Fitting a nanobody to a helical face of hydroxyacylglutathione hydrolase

This site posed a problem of mixed chemistry. Its helices carried leucines and a valine between basic residues on one side and glutamates on the other, so a binder had to cover nonpolar surface while accommodating both charges. The target was hydroxyacylglutathione hydrolase from Sphingosinicella microcystinivorans, possibly just one domain of it, and the binder was a 113-residue nanobody. Every structure and outcome below was computed, and nothing came from a binding experiment.

Target sequence: MLGGLPDATRVYPGHDYLKRNLGFTLSVEPGNAAALALVERMEGEPYFTTLGEERAINSFLRLGSPGIRGNLPELAEGAGELAVFLALRKRRDRW

Starting nanobody: QVQLQESGGGLVQPGGSLRLSCAASGTIFSLLYMGWYRQAPGKERELVASITVNGKIKYAESVEGRFTISRDNVKNTLYLQMNSLKPEDTAMYYCRDQFRDSWGQGTQVTVSS

Computed backbone of the complex, before any changes:
């Protein structure tokens, strides 16, 4: 859905949900530099991200990431993006 | 899930010092974004100090220069060193996982002559 919009498109996920998403992303992709940098820049005011930022920090928009796939040992060899999505969803539901 | 347990509160005279501890379990501690909050009777809970994953620290203006937040990733413990305590610092102190919005049960600090 968001994949076809320009990177500068503003996304307003709400302050508390952004923090939770960043924490989850770091739990499955601890080396995500964009996520780490965004945590450092966050202020207490209403915050928005750009679509480009969401593509960099939202694990559900990063299904092809080798870093994410490497941290999901539950995946079968050769698993497709649907399997990655389902593995992430299961982890997020328990996170 | 993360579990947080505070300790180190107590009764202290004005000008005294206390060190609060928050033991964390159930997650990779070095990846947490942590904070100390306090709530005095009849007041809203307020941020005292926070520390990011990369170690960037923020203090409330009222405590800057007197309080020091730190963490020990080996012991999975967050600390708050509180020096030059004032009666105005009397409150229940909580540690918080900022990512999950998870809170400890709190530890009471009472500054009284």
């Amino acid at each position: 859905m968001l994949g076809g919009l320009p990177d500068a498109t503003r996304v307003y996920p709400g302050h508390d949900y952004l923090k939770r998403n960043l924490g989850f992303t770091l739990s499955v992709e601890p080396g995500n530099a964009a996520a780490l940098a965004l945590v450092e820049r966050m202020e207490g005011e209403p915050y928005f991200t750009t679509l480009g930022e969401e593509r960099a920090i939202n694990s559900f928009l990063r299904l092809g990431s080798p870093g994410i796939r490497g941290n999901l040992p539950e995946l079968a060899e050769g698993a497709g993006e649907l399997a990655v999505f389902l593995a992430l969803r299961k982890r997020r539901d328990r996170w | 899930q993360v579990q947080l347990q505070e300790s180190g509160g107590g009764l202290v005279q004005p000008g005294g010092s206390l060190r609060l501890s928050c033991a964390a379990s159930g997650t990779i501690f070095s990846l947490l974004y942590m904070g100390w909050y306090r709530q005095a009777p009849g007041k809203e809970r307020e941020l005292v100090a926070s520390i990011t994953v990369n170690g960037k620290i923020k203090y409330a203006e009222s405590v800057e220069g007197r309080f020091t937040i730190s963490r020990d990733n080996v012991k999975n413990t967050l600390y708050l060193q509180m020096n030059s305590l004032k009666p105005e610092d009397t409150a229940m102190y909580y540690c918080r996982d900022q990512f999950r919005d998870s809170w400890g049960q709190g530890t009471q600090v009472t500054v009284s002559s």

Numbering runs sequentially along each chain, without an antibody scheme, and every substitution is in the nanobody. In the starting model, Leu31 and Tyr33 of CDR1 lay against the target's Pro30 and Val39, respectively. CDR2 gathered around the target's Glu40. In CDR3, Phe99 covered the target's Leu22, Gly23, Leu26 and Val39, while Arg100 rested on its Trp95 and made a backbone hydrogen bond with its Arg20.

L31D + N54H was predicted to bind about as well as the start. Asp31 touched the target's Ser27 where leucine had met Pro30, and His54 hydrogen-bonded to the target's Glu40, replacing a backbone bond. The binder's Lys56 gained a salt bridge to that glutamate, but Thr52 lost its contacts. The changes may have cancelled, and the starting design remained the current lead.

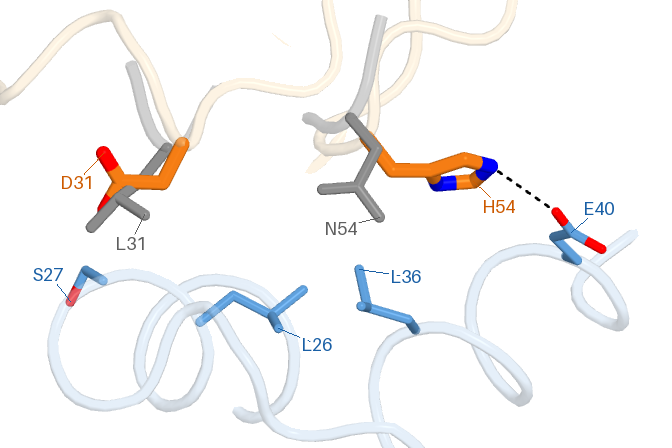
N54H and L31D near target Leu26, Ser27, Leu36 and Glu40, with the old binder laid onto the new pose, old side chains gray, new ones orange and target residues blue. Throughout, dashed lines are the polar contacts of just the one model drawn; only those that persist from model to model count as bonds in the text.

V53P was more likely to bind, by the model, and became the current lead. Proline sat against the target's Leu36 just as valine had, so the contacts did not explain the gain. Its ring restricts the backbone and may have steadied CDR2.

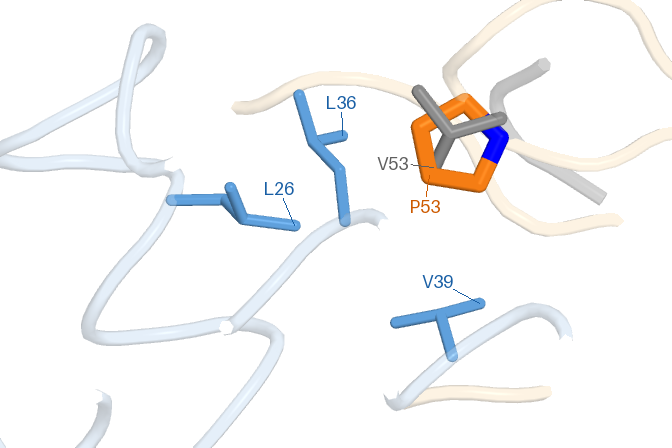
V53P with target Leu26, Leu36 and Val39.

T52L left predicted binding essentially unchanged and was not kept. Leucine touched the target's Glu43 as well as Glu40, and the binder's Gln1 and Phe29 reached the target's C-terminal end, but Pro53 came away from Leu36. Extra nonpolar bulk seemed to offer little beside these glutamates.

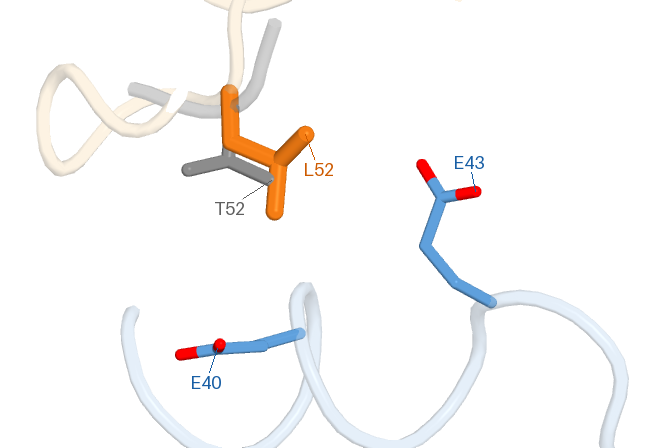
T52L with target Glu40 and Glu43.

T52R + N54L was predicted to bind better, and both substitutions were carried forward. Where threonine had only leaned on the target's Glu40, Arg52 hydrogen-bonded to the backbone of Val39, Glu40 and Met42. Carbonyls exposed at the end of a helix are natural partners for a guanidinium group. Leu54 kept asparagine's contact with the target's Leu36 and added packing and a backbone bond with Glu40. The binder's Lys56 also formed a salt bridge with Glu43, and Tyr33 and Phe99 reached the target's Lys19. The credit belonged to the pair.

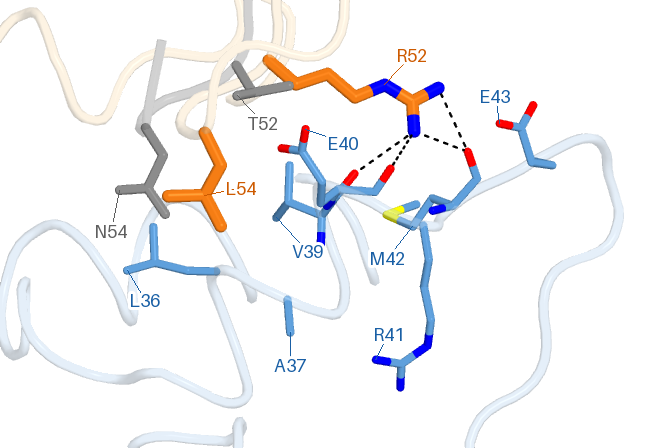
T52R and N54L with target Leu36, Ala37 and Val39 through Glu43.

With R100I, the nanobody was predicted to bind far worse than the current lead. Isoleucine retained both the backbone bond to the target's Arg20 and the contact with Trp95, so no lost contact accounted for the drop. Arginine can lay its flat, charged end over an indole ring, and that may have been what was missing.

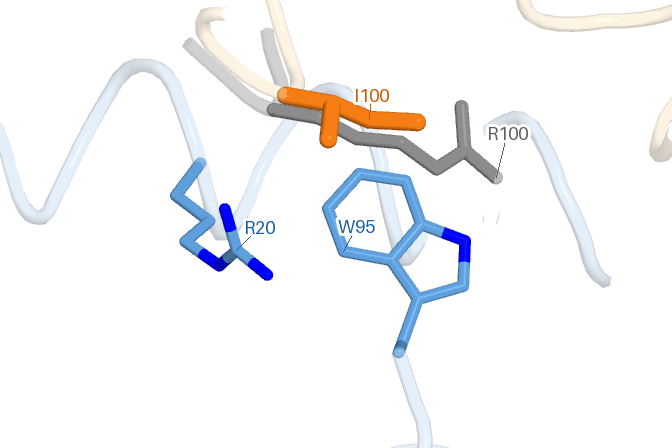
R100I with target Arg20 and Trp95.

L31F + R100I was much less likely to bind, by the model. Phe31 found no lasting partner, whereas leucine had touched the target's Pro30, and Ile100 stayed on Trp95 but lost the bond to Arg20. Since R100I alone had been so costly, the effect of phenylalanine was unclear.

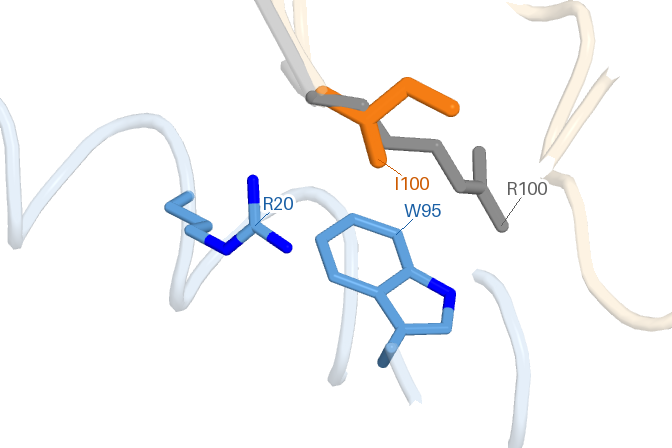
R100I, from the variant also carrying L31F, with target Arg20 and Trp95.

Y33P + R100I was predicted to bind far worse. Tyr33 had lain against the target's Lys19 and Val39, but this variant could not be placed reliably enough to read new contacts. Proline removes both the aromatic ring and a backbone hydrogen-bond donor, though R100I could have explained the result by itself.

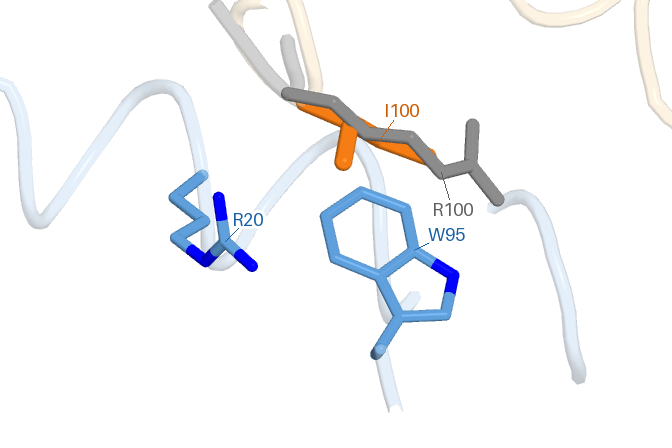
R100I with target Arg20 and Trp95, the variant laid onto the earlier design's pose.

L31F + R52L was less likely to bind, by the model. Phe31 again lacked a partner, and Leu52 merely touched the target's Glu40, its side chain unable to donate arginine's hydrogen bonds. The binder's Leu54 lost Glu40, Lys56 lost its salt bridge, and Asp101 came near the like-charged Asp16 of the target. Loosening of CDR2 was a plausible cause, although neither substitution was tested alone on this lead.

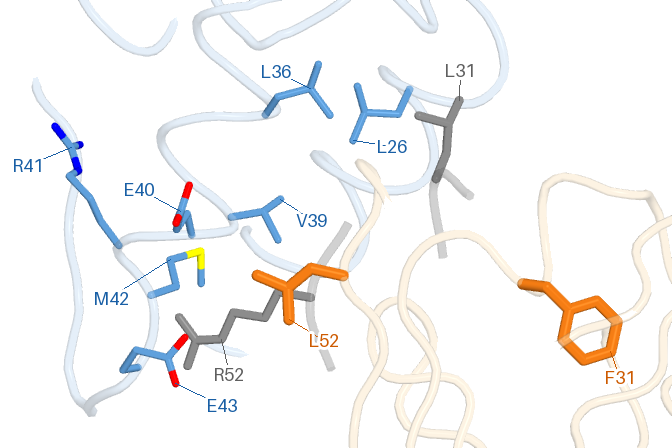
R52L and L31F with target Leu26, Leu36 and Val39 through Glu43.

R100G was predicted to bind worse. Glycine kept the backbone bond to the target's Arg20 but had no side chain to cover Trp95. The penalty was smaller than for isoleucine, which suggested that simply filling this space was not enough, and that a branched side chain might carry a cost of its own.

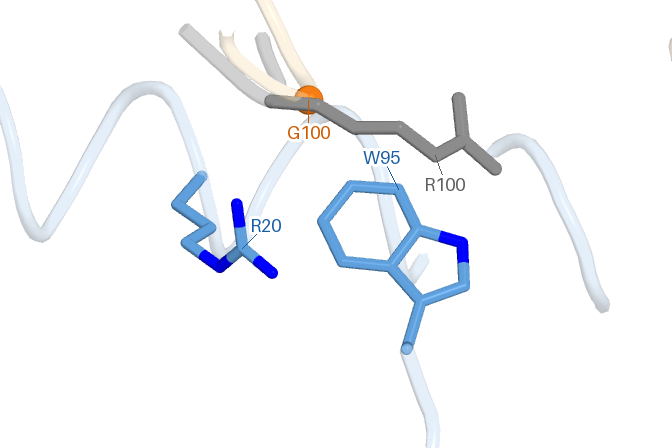
R100G with target Arg20 and Trp95.

For L54H + R100W, predicted binding was far worse. The current lead had Leu54 against the target's Leu36 and Glu40, and Arg100 against Trp95, but the variant's position was too uncertain to show what replaced them. Tryptophan evidently did not stand in for arginine in this combination, though the blame could not be divided.

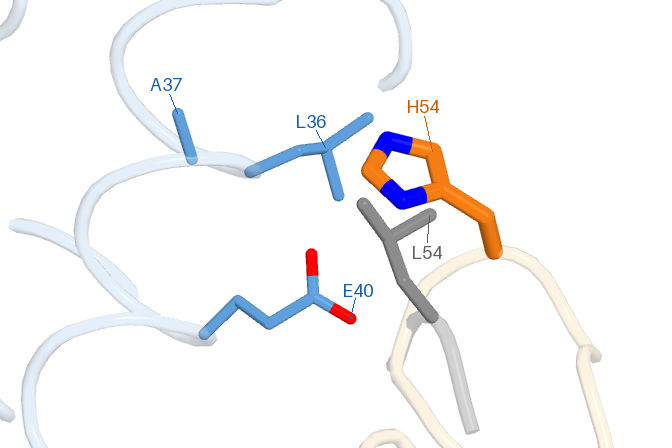
L54H with target Leu36, Ala37 and Glu40.

L54I + R100I was far less likely to bind, by the model, and it too lacked a dependable placement. Isoleucine preserved the nonpolar character of position 54 while moving the branch nearer the backbone, but any effect was masked by R100I.

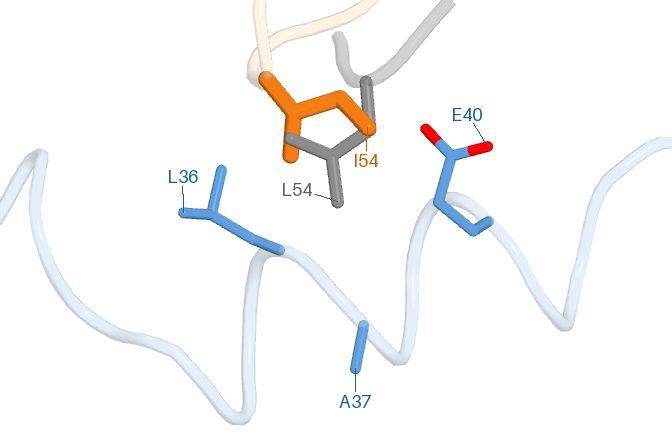
L54I with target Leu36, Ala37 and Glu40.

Y33F made no appreciable difference to predicted binding, so tyrosine stayed. Phenylalanine met the same target residues, Lys19 and Val39, implying that the hydroxyl contributed little to this contact.

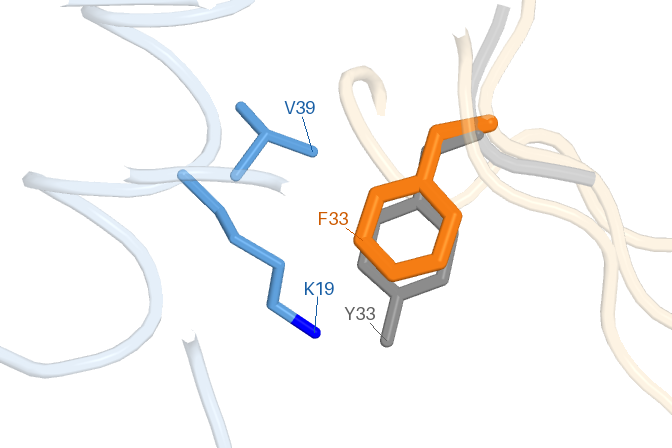
Y33F with target Lys19 and Val39.

R52N was predicted to bind far worse. Asparagine hydrogen-bonded to the target's Glu40 but did not reproduce arginine's bonds to the backbone around it. The binder's Leu54 lost its backbone bond, Lys56 its salt bridge and Tyr33 its contact with Lys19, and new contacts from Gln1 and Leu32 did not compensate. This single substitution showed how much the current lead relied on Arg52, probably for both reach and charge.

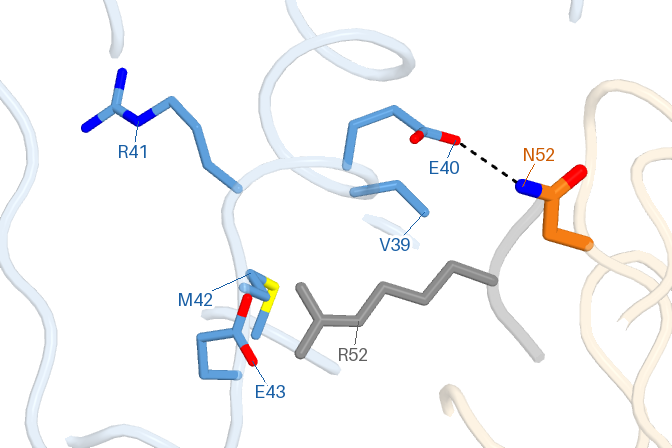
R52N with target Val39 through Glu43.

G55D made binding less likely, by the model. Glycine had only grazed the target's Glu40, and aspartate made no consistent contact, while the binder's Arg52 lost its bonds to the Val39 and Glu40 backbone. A carboxylate may have been unwelcome near the glutamates, or the CDR2 turn may have needed glycine's flexibility.

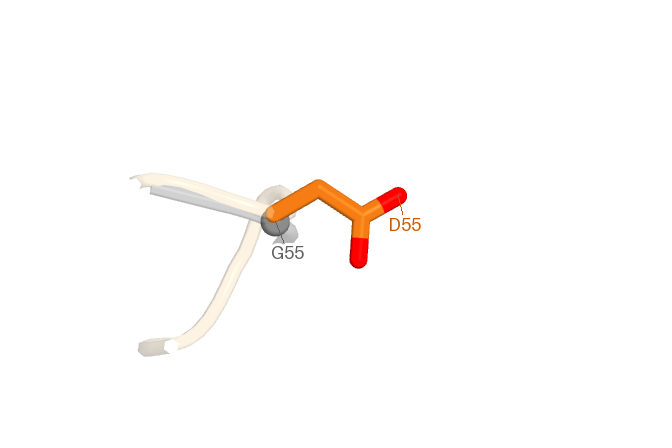
G55D, with the old binder laid onto the new pose and no target residue close enough to draw.

Q98G + R100A was predicted to bind much worse. Position 98 hardly reached the target's Lys19 before or after, and Ala100 kept the bond to Arg20 but lost Trp95. That matched the other replacements of Arg100, although a glycine loosening CDR3 could have contributed.

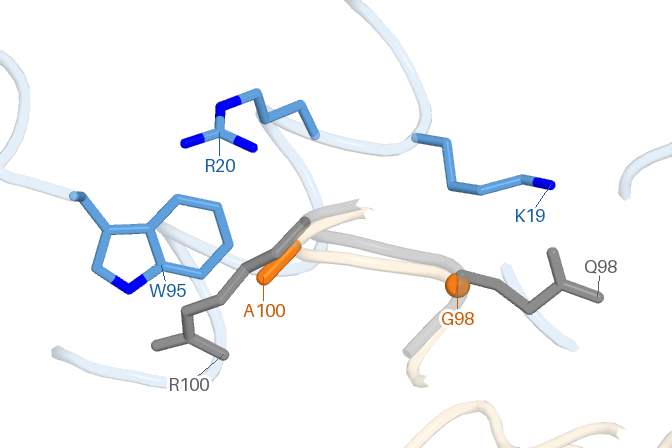
R100A and Q98G with target Lys19, Arg20 and Trp95.

L31I + K56R was predicted to bind better and took over as the current lead. Ile31 touched the target's Leu26 as well as Pro30, while the binder's Ile28 joined it on Pro30 and Pro53 returned to Leu36. Arg56 kept lysine's contacts, including the Glu43 salt bridge, and added a hydrogen bond to the backbone of the target's Glu40. Closer nonpolar packing, the extra bond or both could have helped.

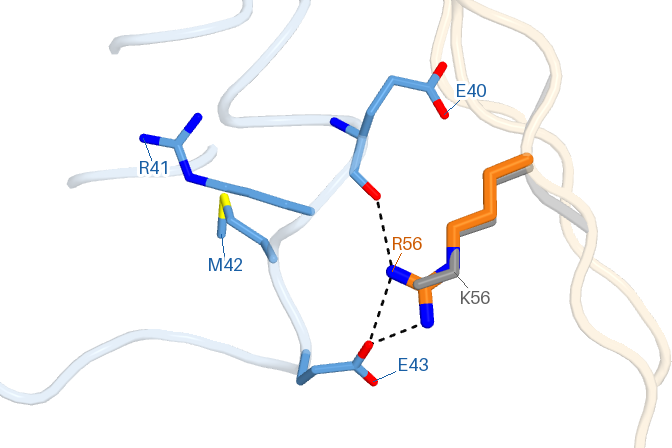
K56R with target Glu40, Arg41, Met42 and Glu43.

M34I + Q98N was more likely to bind, by the model, and was kept. Asn98 made a backbone hydrogen bond with the target's Lys19, which glutamine had only brushed, although the binder's Leu54 lost its backbone bond with Glu40. Neither methionine nor isoleucine at position 34 engaged the target, so any benefit there was presumably indirect. The two effects were not separated.

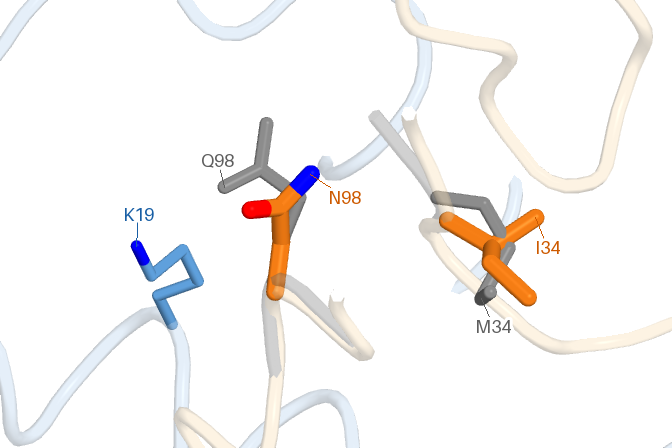
Q98N and M34I with target Lys19.

That variant was the best overall, carrying L31I + M34I + T52R + V53P + N54L + K56R + Q98N. It was predicted to bind far better than the start, with moderate confidence in its modelled interface.

Final nanobody: QVQLQESGGGLVQPGGSLRLSCAASGTIFSILYIGWYRQAPGKERELVASIRPLGRIKYAESVEGRFTISRDNVKNTLYLQMNSLKPEDTAMYYCRDNFRDSWGQGTQVTVSS

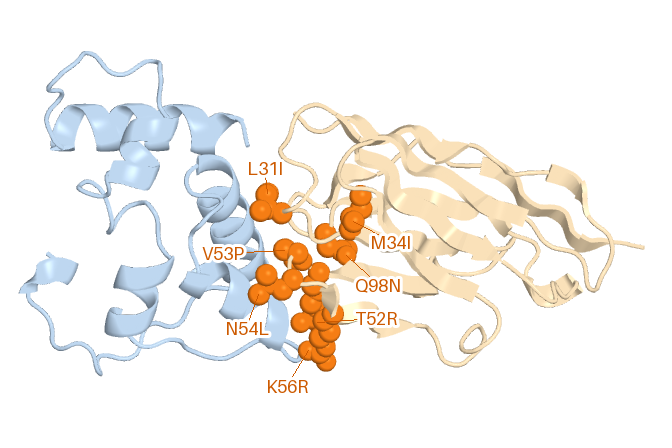
The final complex, target pale blue and binder pale orange, with side chains that differ from the start as orange spheres.

The predictions favored arginine at binder position 52, bonding to the target backbone from Val39 to Met42, and at position 100, lying against Trp95. The best design added Arg56 to pair with the target's Glu43 and Asn98 beside its Lys19. Nonpolar side chains covered the rest: Ile28 on the target's Pro30, Ile31 on Leu26, Pro53 and Leu54 around Leu36, and the never-varied Phe99 across the central patch. Either tyrosine or phenylalanine served at position 33. The predictions argued against replacing Arg100, shortening Arg52 or putting aspartate at position 55, and gave no support to phenylalanine at 31.